# Reading a nanobody interface on a bacterial ATPase domain

The starting design is a 119-residue nanobody that sits against the helices of its target, a bacterial histidine kinase/HSP90-like ATPase domain-containing protein.

Target sequence: MTRHNHISLLPSLRERLRRDSAVPVSPSSSGMGVLLSYTGLVDGDMIAHLVQLAERALHHSPRTRKEVKRATFVLIEAIQNVLHHGHIDDRGDITLYLTLENTPLGYQLHCGNLMEEDTAAQLTERIGELNNLSHSELRKAYIDALCQGGQDVRFGNAGLGLISMAKRTAGPIEFESVPHESGLRMVTLTATIQG

Starting nanobody: EVQLQESGGGLVQAGGSLRLSCAASGRGVDIYNMGWFRQAPGKEREFVAEITAFGDDTYYADSVKGRFTISRDNAKNTVYLQMNSLKPEDTAVYYCAANLLLERSTRYWGQGTQVTVSS

In silico complex, binder last:
């Protein structure tokens, strides 16, 4: 297993996430604060492990089973988004920066990765479009996408994961994109989950 | 790798019912969305129903809404399709499907089970 070593992270990206992942605010005795933080390589096998860790962490929080299920589902979709759109470095690796937090307003997921400029622009536009849809419009968009791919899942059947995420978030999905070295963007997706 | 095995197909008279089962195995199968597609002779495979990971939502094609019900038992890693009020138009090979990554062709398929609805 040569892909779990965090030493391969770019210094500027690592520093940015440390600042964004600053020491959790000491919550009330109700289990508020950072539940899970992960920085490292990600692939399809890692999703199952991260989901197991997240489920254990969420069970120690004072929220409903419905909110736990929604947060878990949004976590899966956010990680899938990184696997599909994230920058693949020269070693063939994708780096994920993940924070799951329990706040008074709900669970909050922060998901960071490097991304090519064109891809970051396309996701910014797509997320903006989804943020303007109602819940019923999002459900219809999801069903339409499933029906379009009937017999085969096409390359670029994009947006099913983002639609699923938007259906389960409270308010808009936040998506930030800042310049990084070598024509890359450091992107951060933030979703808030309420029951 | 996810492996899928369907069962429960057969011959039934119009207006009857059948229950299809799909047993899933493999690493992390509990986080996969699972569903059913069908293919009638001479037609393209079409979406029938999907249940999300953790079972928190379900989706149906218009042609089966109100007649078919998808459910899952995560303890058994099994997905069910209860088909009621069957019509001859429902005659097809029914395929179980599982997917995790929607932007790539990573959907896993079962071998299919024949459902034949006689008039």
């Amino acid at each position: 297993m040569t892909r779990h070593n965090h030493i391969s992270l770019l210094p500027s990206l690592r520093e940015r996430l440390r600042r964004d992942s600053a020491v959790p605010v000491s919550p009330s005795s109700s289990g508020m604060g950072v539940l899970l933080s992960y920085t490292g390589l990600v692939d399809g096998d890692m999703i199952a492990h991260l989901v197991q860790l997240a489920e254990r962490a969420l069970h120690h929080s004072p929220r409903t089973r419905k909110e736990v299920k929604r947060a878990t589902f949004v976590l899966i979709e956010a990680i899938q988004n990184v696997l599909h759109h994230g920058h693949i470095d020269d070693r063939g690796d994708i780096t994920l920066y993940l924070t799951l937090e329990n706040t008074p307003l709900g669970y909050q997921l922060h998901c960071g990765n490097l991304m090519e400029e064109d891809t970051a622009a396309q996701l910014t536009e797509r997320i903006g479009e989804l943020n303007n849809l109602s819940h019923s419009e999002l459900r219809k968009a999801y069903i339409d996408a499933l029906c379009q791919g009937g017999q085969d899942v096409r390359f670029g059947n994009a947006g099913l994961g983002l639609i699923s995420m938007a259906k389960r978030t409270a308010g808009p999905i936040e998506f930030e994109s800042v310049p990084h070295e070598s024509g890359l963007r450091m992107v951060t997706l933030t979703a808030t989950i309420q029951g | 790798e996810v492996q899928l095995q369907e069962s429960g197909g057969g011959l039934v008279q119009a207006g009857g019912s059948l229950r299809l089962s799909c047993a899933a195995s493999g690493r992390g199968v509990d986080i996969y969305n699972m569903g059913w597609f069908r293919q009638a002779p001479g037609k393209e495979r079409e979406f029938v129903a999907e249940i999300t990971a953790f079972g928190d939502d379900t989706y149906y094609a218009d042609s089966v809404k109100g007649r078919f019900t998808i459910s899952r038992d995560n303890a058994k890693n099994t997905v069910y399709l209860q088909m009621n009020s069957l019509k001859p138009e429902d005659t097809a090979v029914y395929y179980c499907a599982a997917n995790l990554l929607l932007e790539r062709s990573t959907r896993y398929w079962g071998q299919g089970t024949q459902v034949t609805v006689s008039s």

The structures and binding effects described here are a model's informed guesses, and none has been measured. Numbering runs sequentially along each chain, with no antibody scheme.

In CDR1, I31 rests on target V51 and I76. CDR2 covers target F73 and offers acidic side chains to a basic patch, target R139, K167 and R168. Framework F47 lies against target L146 and C147, while CDR3 reaches target Q80, H84 and L160.

Every swap is made in the nanobody. Each mutant is built from and compared with the working design, the best one so far.

## The three binding loops

Problem: G28 in CDR1 has no lasting contact with the target. What does G28->S do?

Solution: Predicted binding is unchanged, and the swap is dropped. Serine finds no steady partner either, which probably explains the result.

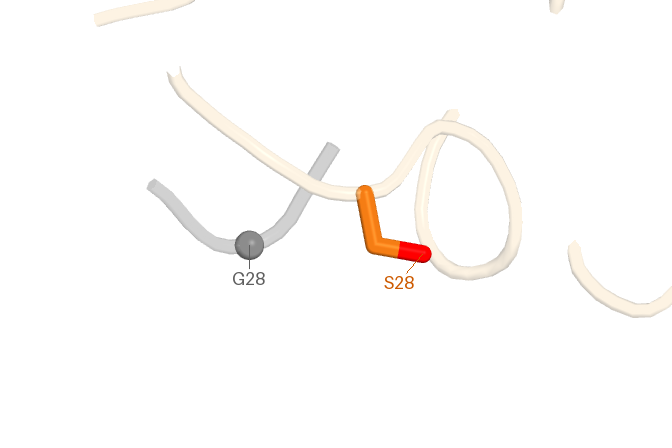
G28->S, with the old binder overlaid on the new pose, shows the old side chain in gray and the new in orange; target residues, blue in other close-ups, are too distant to draw. Throughout, dashed lines are the polar contacts of just the one model drawn; the text counts only contacts that most of the models share.

Problem: R27 has no steady partner, A53 touches target F73, and Y59 lies against target R139, Y142, I143, L146 and K167, hydrogen bonding to the last. How does R27->Y/A53->M/Y59->V fare?

Solution: This mutant is predicted to bind worse and is set aside. Y27 grazes target A48 and M53 adds target I76, but V59 retains only target Y142 and I143. Losing the broad tyrosine ring may be the cost, though the swaps are not tested separately.

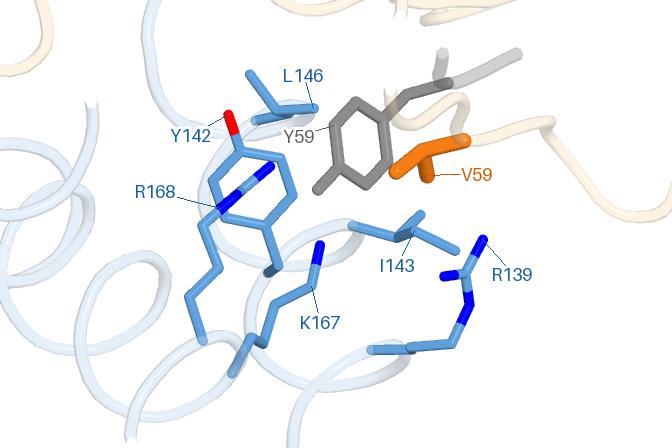
Y59->V is shown with target R139, Y142, I143, L146 and K167.

Problem: R104 in CDR3 has no stable hold on the target. What follows from R104->G?

Solution: The predicted stability of the complex holds level, so R104 stays. Glycine only brushes target N157, suggesting little is gained or lost.

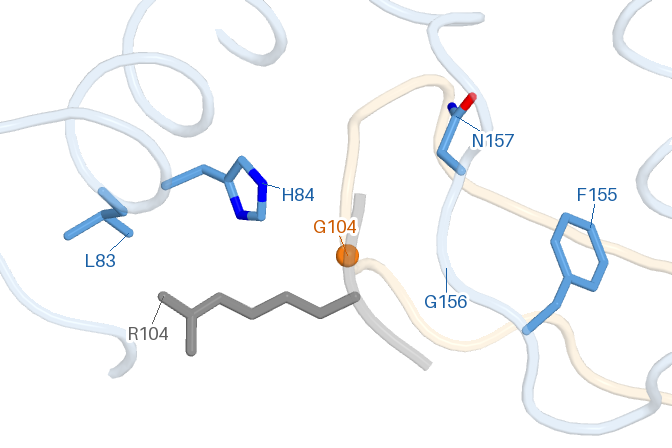
R104->G is shown near target H84, F155 and N157.

Problem: D57 in CDR2 forms salt bridges with target R139 and K167. What happens with D57->R?

Solution: The swap is predicted to destabilize the complex severely and is rejected. No reliable pose emerges, so new contacts cannot be read. Repulsion between arginine and the basic patch is a likely cause.

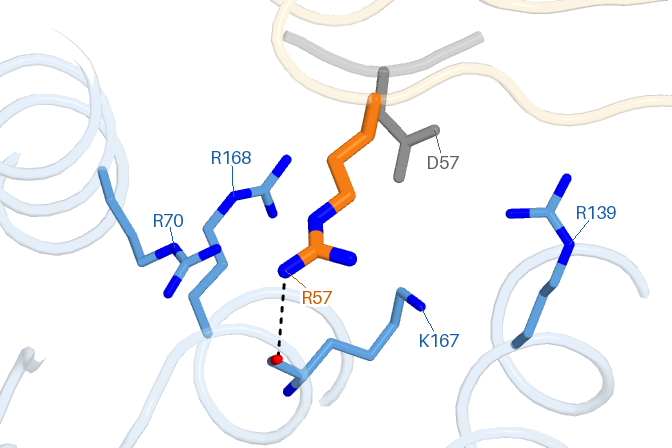
D57->R is shown with target R70, R139, K167 and R168.

Problem: F54 touches target K69 and T72, L102 touches target L160, and E103 touches target H84. What does F54->R/L102->M/E103->D change?

Solution: Predicted binding is much the same, and none of the swaps is kept. R54 adds a salt bridge to target E55, M102 settles among target residues including Q80, H84 and L162, and D103 stays on target H84. The added contacts do not explain the flat result.

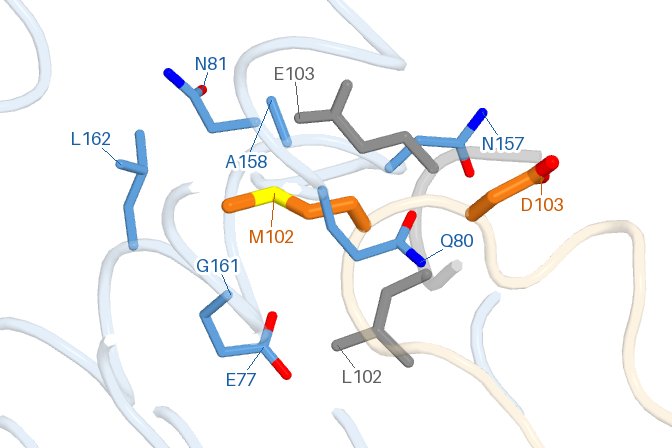
L102->M/E103->D is shown with target Q80, N81, A158, G161 and L162.

Problem: D56 in CDR2 pairs with target R168. What is the effect of D56->E?

Solution: No real change in binding is predicted, so D56 remains. The longer acid bridges to target R70 as well as R168, but binder D57 loses target R139. These changes may cancel.

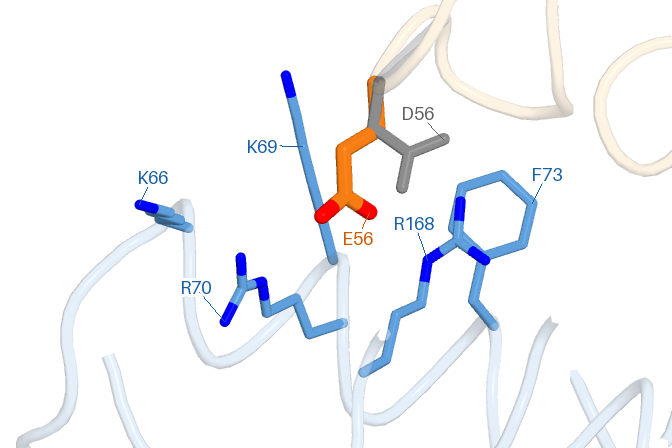
D56->E is shown with target K69, R70 and R168.

Problem: L101 in CDR3 leans on target Q80 and H84. How does L101->Q compare?

Solution: It is predicted to bind about equally well, and leucine is retained. Glutamine hydrogen bonds to target Y142 and S164, and its backbone bonds to that of target G161. Polar contacts seem to substitute for the old packing.

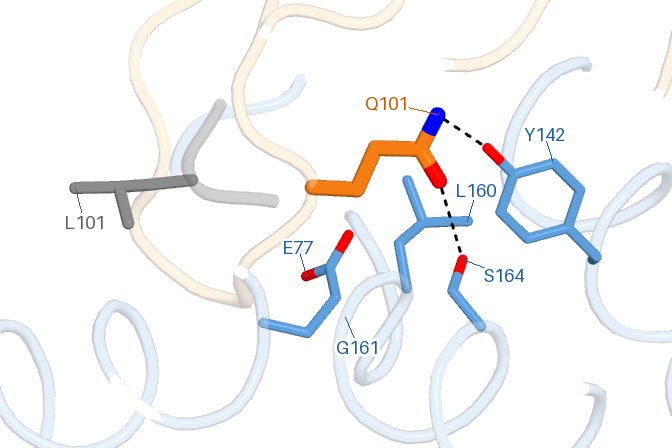
L101->Q is shown with target Y142, G161 and S164, the old binder overlaid on the new pose.

## CDR1 and the flanks of CDR2

Problem: I31 rests on target V51 and I76. What does I31->Y do?

Solution: This mutant is predicted to bind far better and becomes the working design. Tyrosine keeps both contacts, lies against target E55 and hydrogen bonds to it. The pose shifts, bringing binder F54 onto target F73 and binder L101 onto target I76, with a backbone hydrogen bond to target Q80. A ring with a polar tip probably suits this greasy patch with an acidic rim.

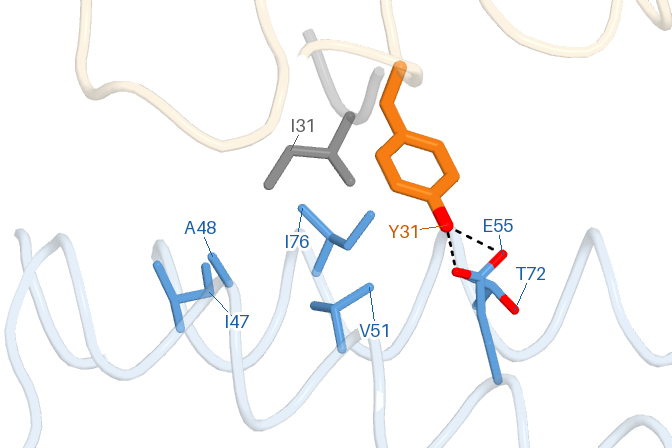
I31->Y is shown with target V51, E55 and I76.

Problem: E50 hydrogen bonds to target Y142 and touches target L146. What comes of E50->Q?

Solution: Predicted stability barely moves, and E50 stays. Glutamine preserves both contacts, so the charge appears dispensable.

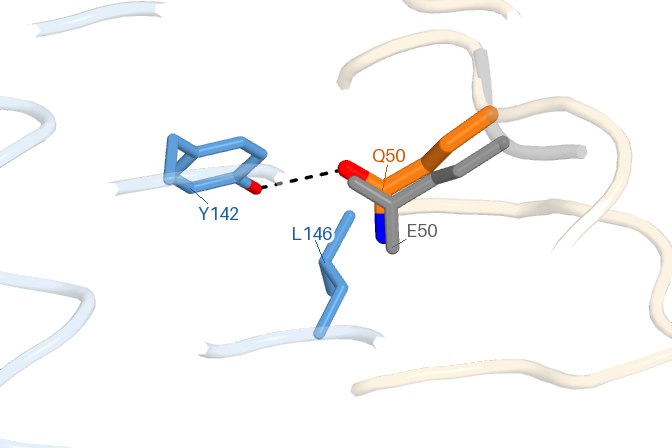
E50->Q is shown beside target Y142 and L146.

Problem: Y59 spans target R139, Y142, I143, L146 and K167. How does Y59->D fare?

Solution: The swap is predicted to destabilize the complex and is discarded. Aspartate forms a salt bridge with target R139 but gives up the other partners, and binder Y31, F47 and E50 each lose some packing. As with valine, a small side chain probably cannot cover this surface.

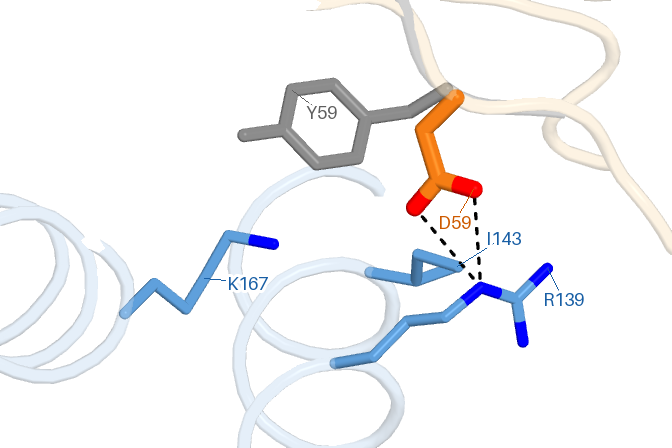
Y59->D is shown with target R139, I143 and K167, the old binder overlaid on the new pose.

## The edge of CDR3

Problem: With Y31 in place, R104 lightly touches target Q80, H84 and N157. What does R104->G do in this setting?

Solution: Now it is predicted to stabilize the complex, and it joins the working design. Glycine merely skims target Q80, so contacts do not explain the gain. Shedding bulk may help the loop fit the shifted pose, which could be why the same swap is neutral in the starting design.

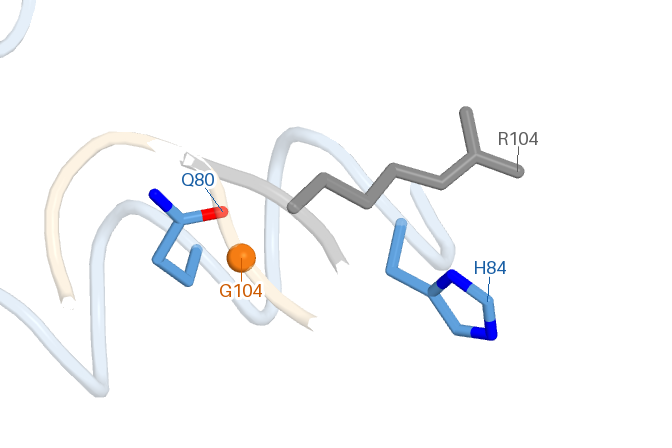
R104->G is shown with target Q80 and H84.

Problem: Neighboring S105 makes no persistent target contact. What about S105->G?

Solution: Binding is predicted to stay level, so serine remains. Glycine grazes target N157, probably too lightly to matter.

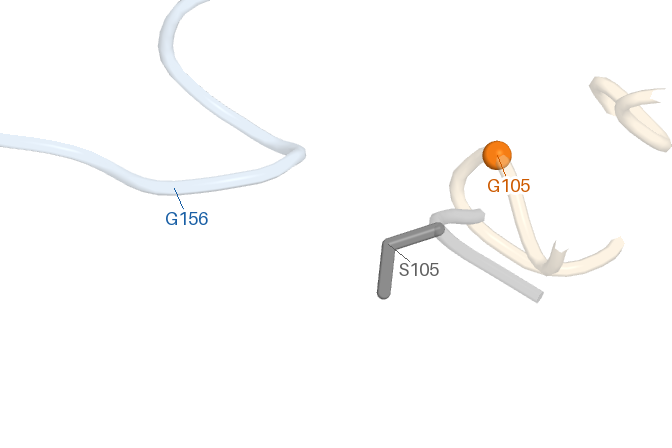
S105->G is shown near target G156.

## Charged patches and the helix between them

Problem: D30, G55 and N99, one in each CDR, all lack steady target partners. What does D30->R/G55->D/N99->R do?

Solution: The mutant is predicted to bind better, and all three swaps are carried forward. Salt bridges link R30 to target E55, D55 to target R168, and R99 to target E77. R99 also hydrogen bonds to target Y142. Meanwhile, binder D56 loses its bridge to target R168, and binder Y59 its hydrogen bond to target K167. Matching charges probably helps, but no single swap can take the credit.

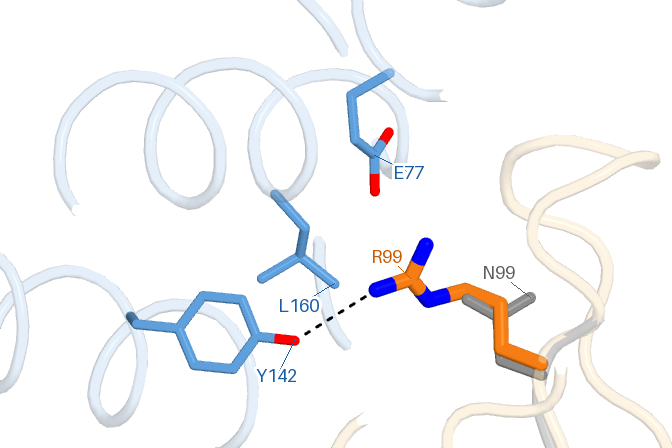
N99->R is shown with target E77, Y142 and L160.

Problem: D57 still bridges to target R139 and K167. How does D57->E compare?

Solution: Predicted binding is similar, and D57 stays. Glutamate pairs with target R70, K167 and R168, suggesting that the basic patch offers interchangeable partners.

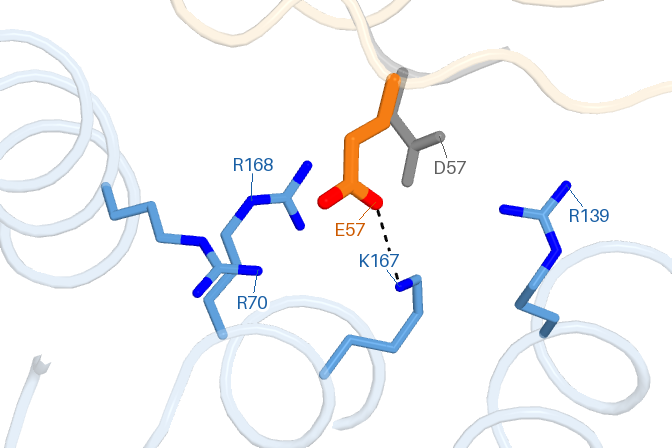
D57->E is shown among target R70, R139, K167 and R168.

Problem: L101 now lies on target F73 and I76, with a backbone hydrogen bond to target Q80. What follows from L101->N?

Solution: This mutant is predicted to bind worse, so leucine is kept. Asparagine holds target F73 and hydrogen bonds to target E77 but leaves target I76, while binder Y31 loses much of its grip. Glutamine's earlier neutrality argues against a simple ban on polarity. Asparagine may be too short, or this pose may depend more on leucine's packing.

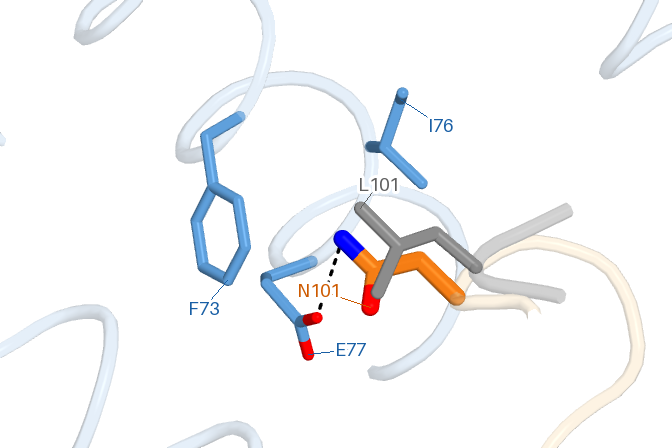
L101->N is shown with target F73, I76 and E77.

Problem: D57 pairs with target R139 and K167 in the working design. What does D57->Q do?

Solution: The complex is predicted to be about as stable, and the swap is not adopted. Glutamine only brushes target K167 and R168. The salt bridges thus seem dispensable here, perhaps because binder D55 now serves the patch. Taken together, the swaps at 57 suggest that avoiding positive charge matters most.

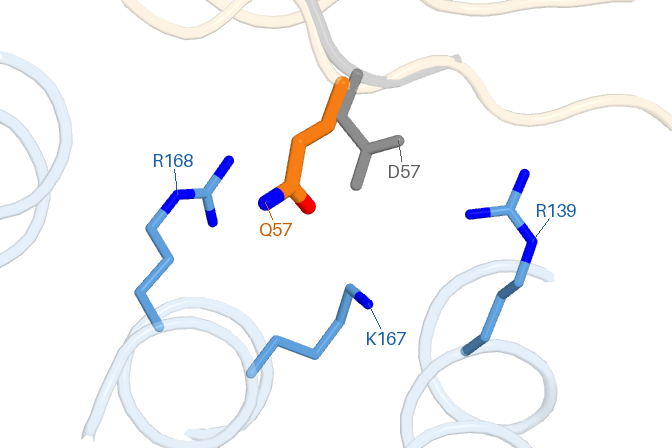
D57->Q is shown with target R139, K167 and R168.

## The whole interface

The best design carries D30->R/I31->Y/G55->D/N99->R/R104->G. It is predicted to bind far better than the start, with a confidently modelled interface.

Final nanobody: EVQLQESGGGLVQAGGSLRLSCAASGRGVRYYNMGWFRQAPGKEREFVAEITAFDDDTYYADSVKGRFTISRDNAKNTVYLQMNSLKPEDTAVYYCAARLLLEGSTRYWGQGTQVTVSS

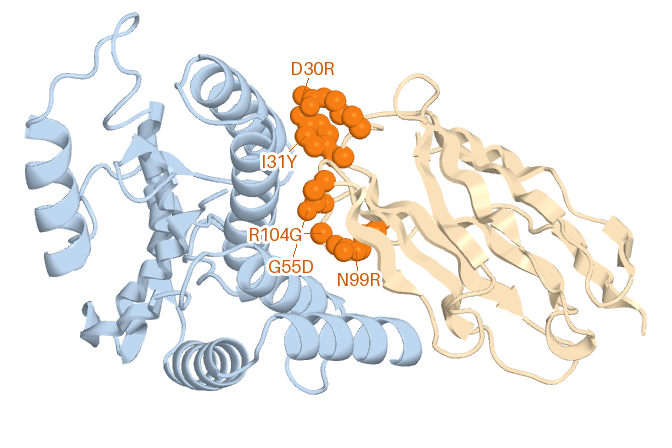
The final complex shows the target in pale blue and the binder in pale orange, with side chains that differ from the start as orange spheres.

The predictions favor two tyrosines on the binder: Y31 against target V51, E55 and I76, and Y59 across target R139, Y142, I143 and K167. Hydrophobic binder residues F47, F54, L101 and L102 supply further packing, and glycine at 104 helps once Y31 is present.

Around this core they favor matched charges, supported as a group: arginines at binder 30 and 99 facing target E55 and E77, and an acid at binder 55 facing target R168. Binder 50 and 57 each tolerate an acid or glutamine in the settings tried. The things to avoid on the binder are a positive charge at 57, a small side chain at 59, and asparagine in place of leucine at 101.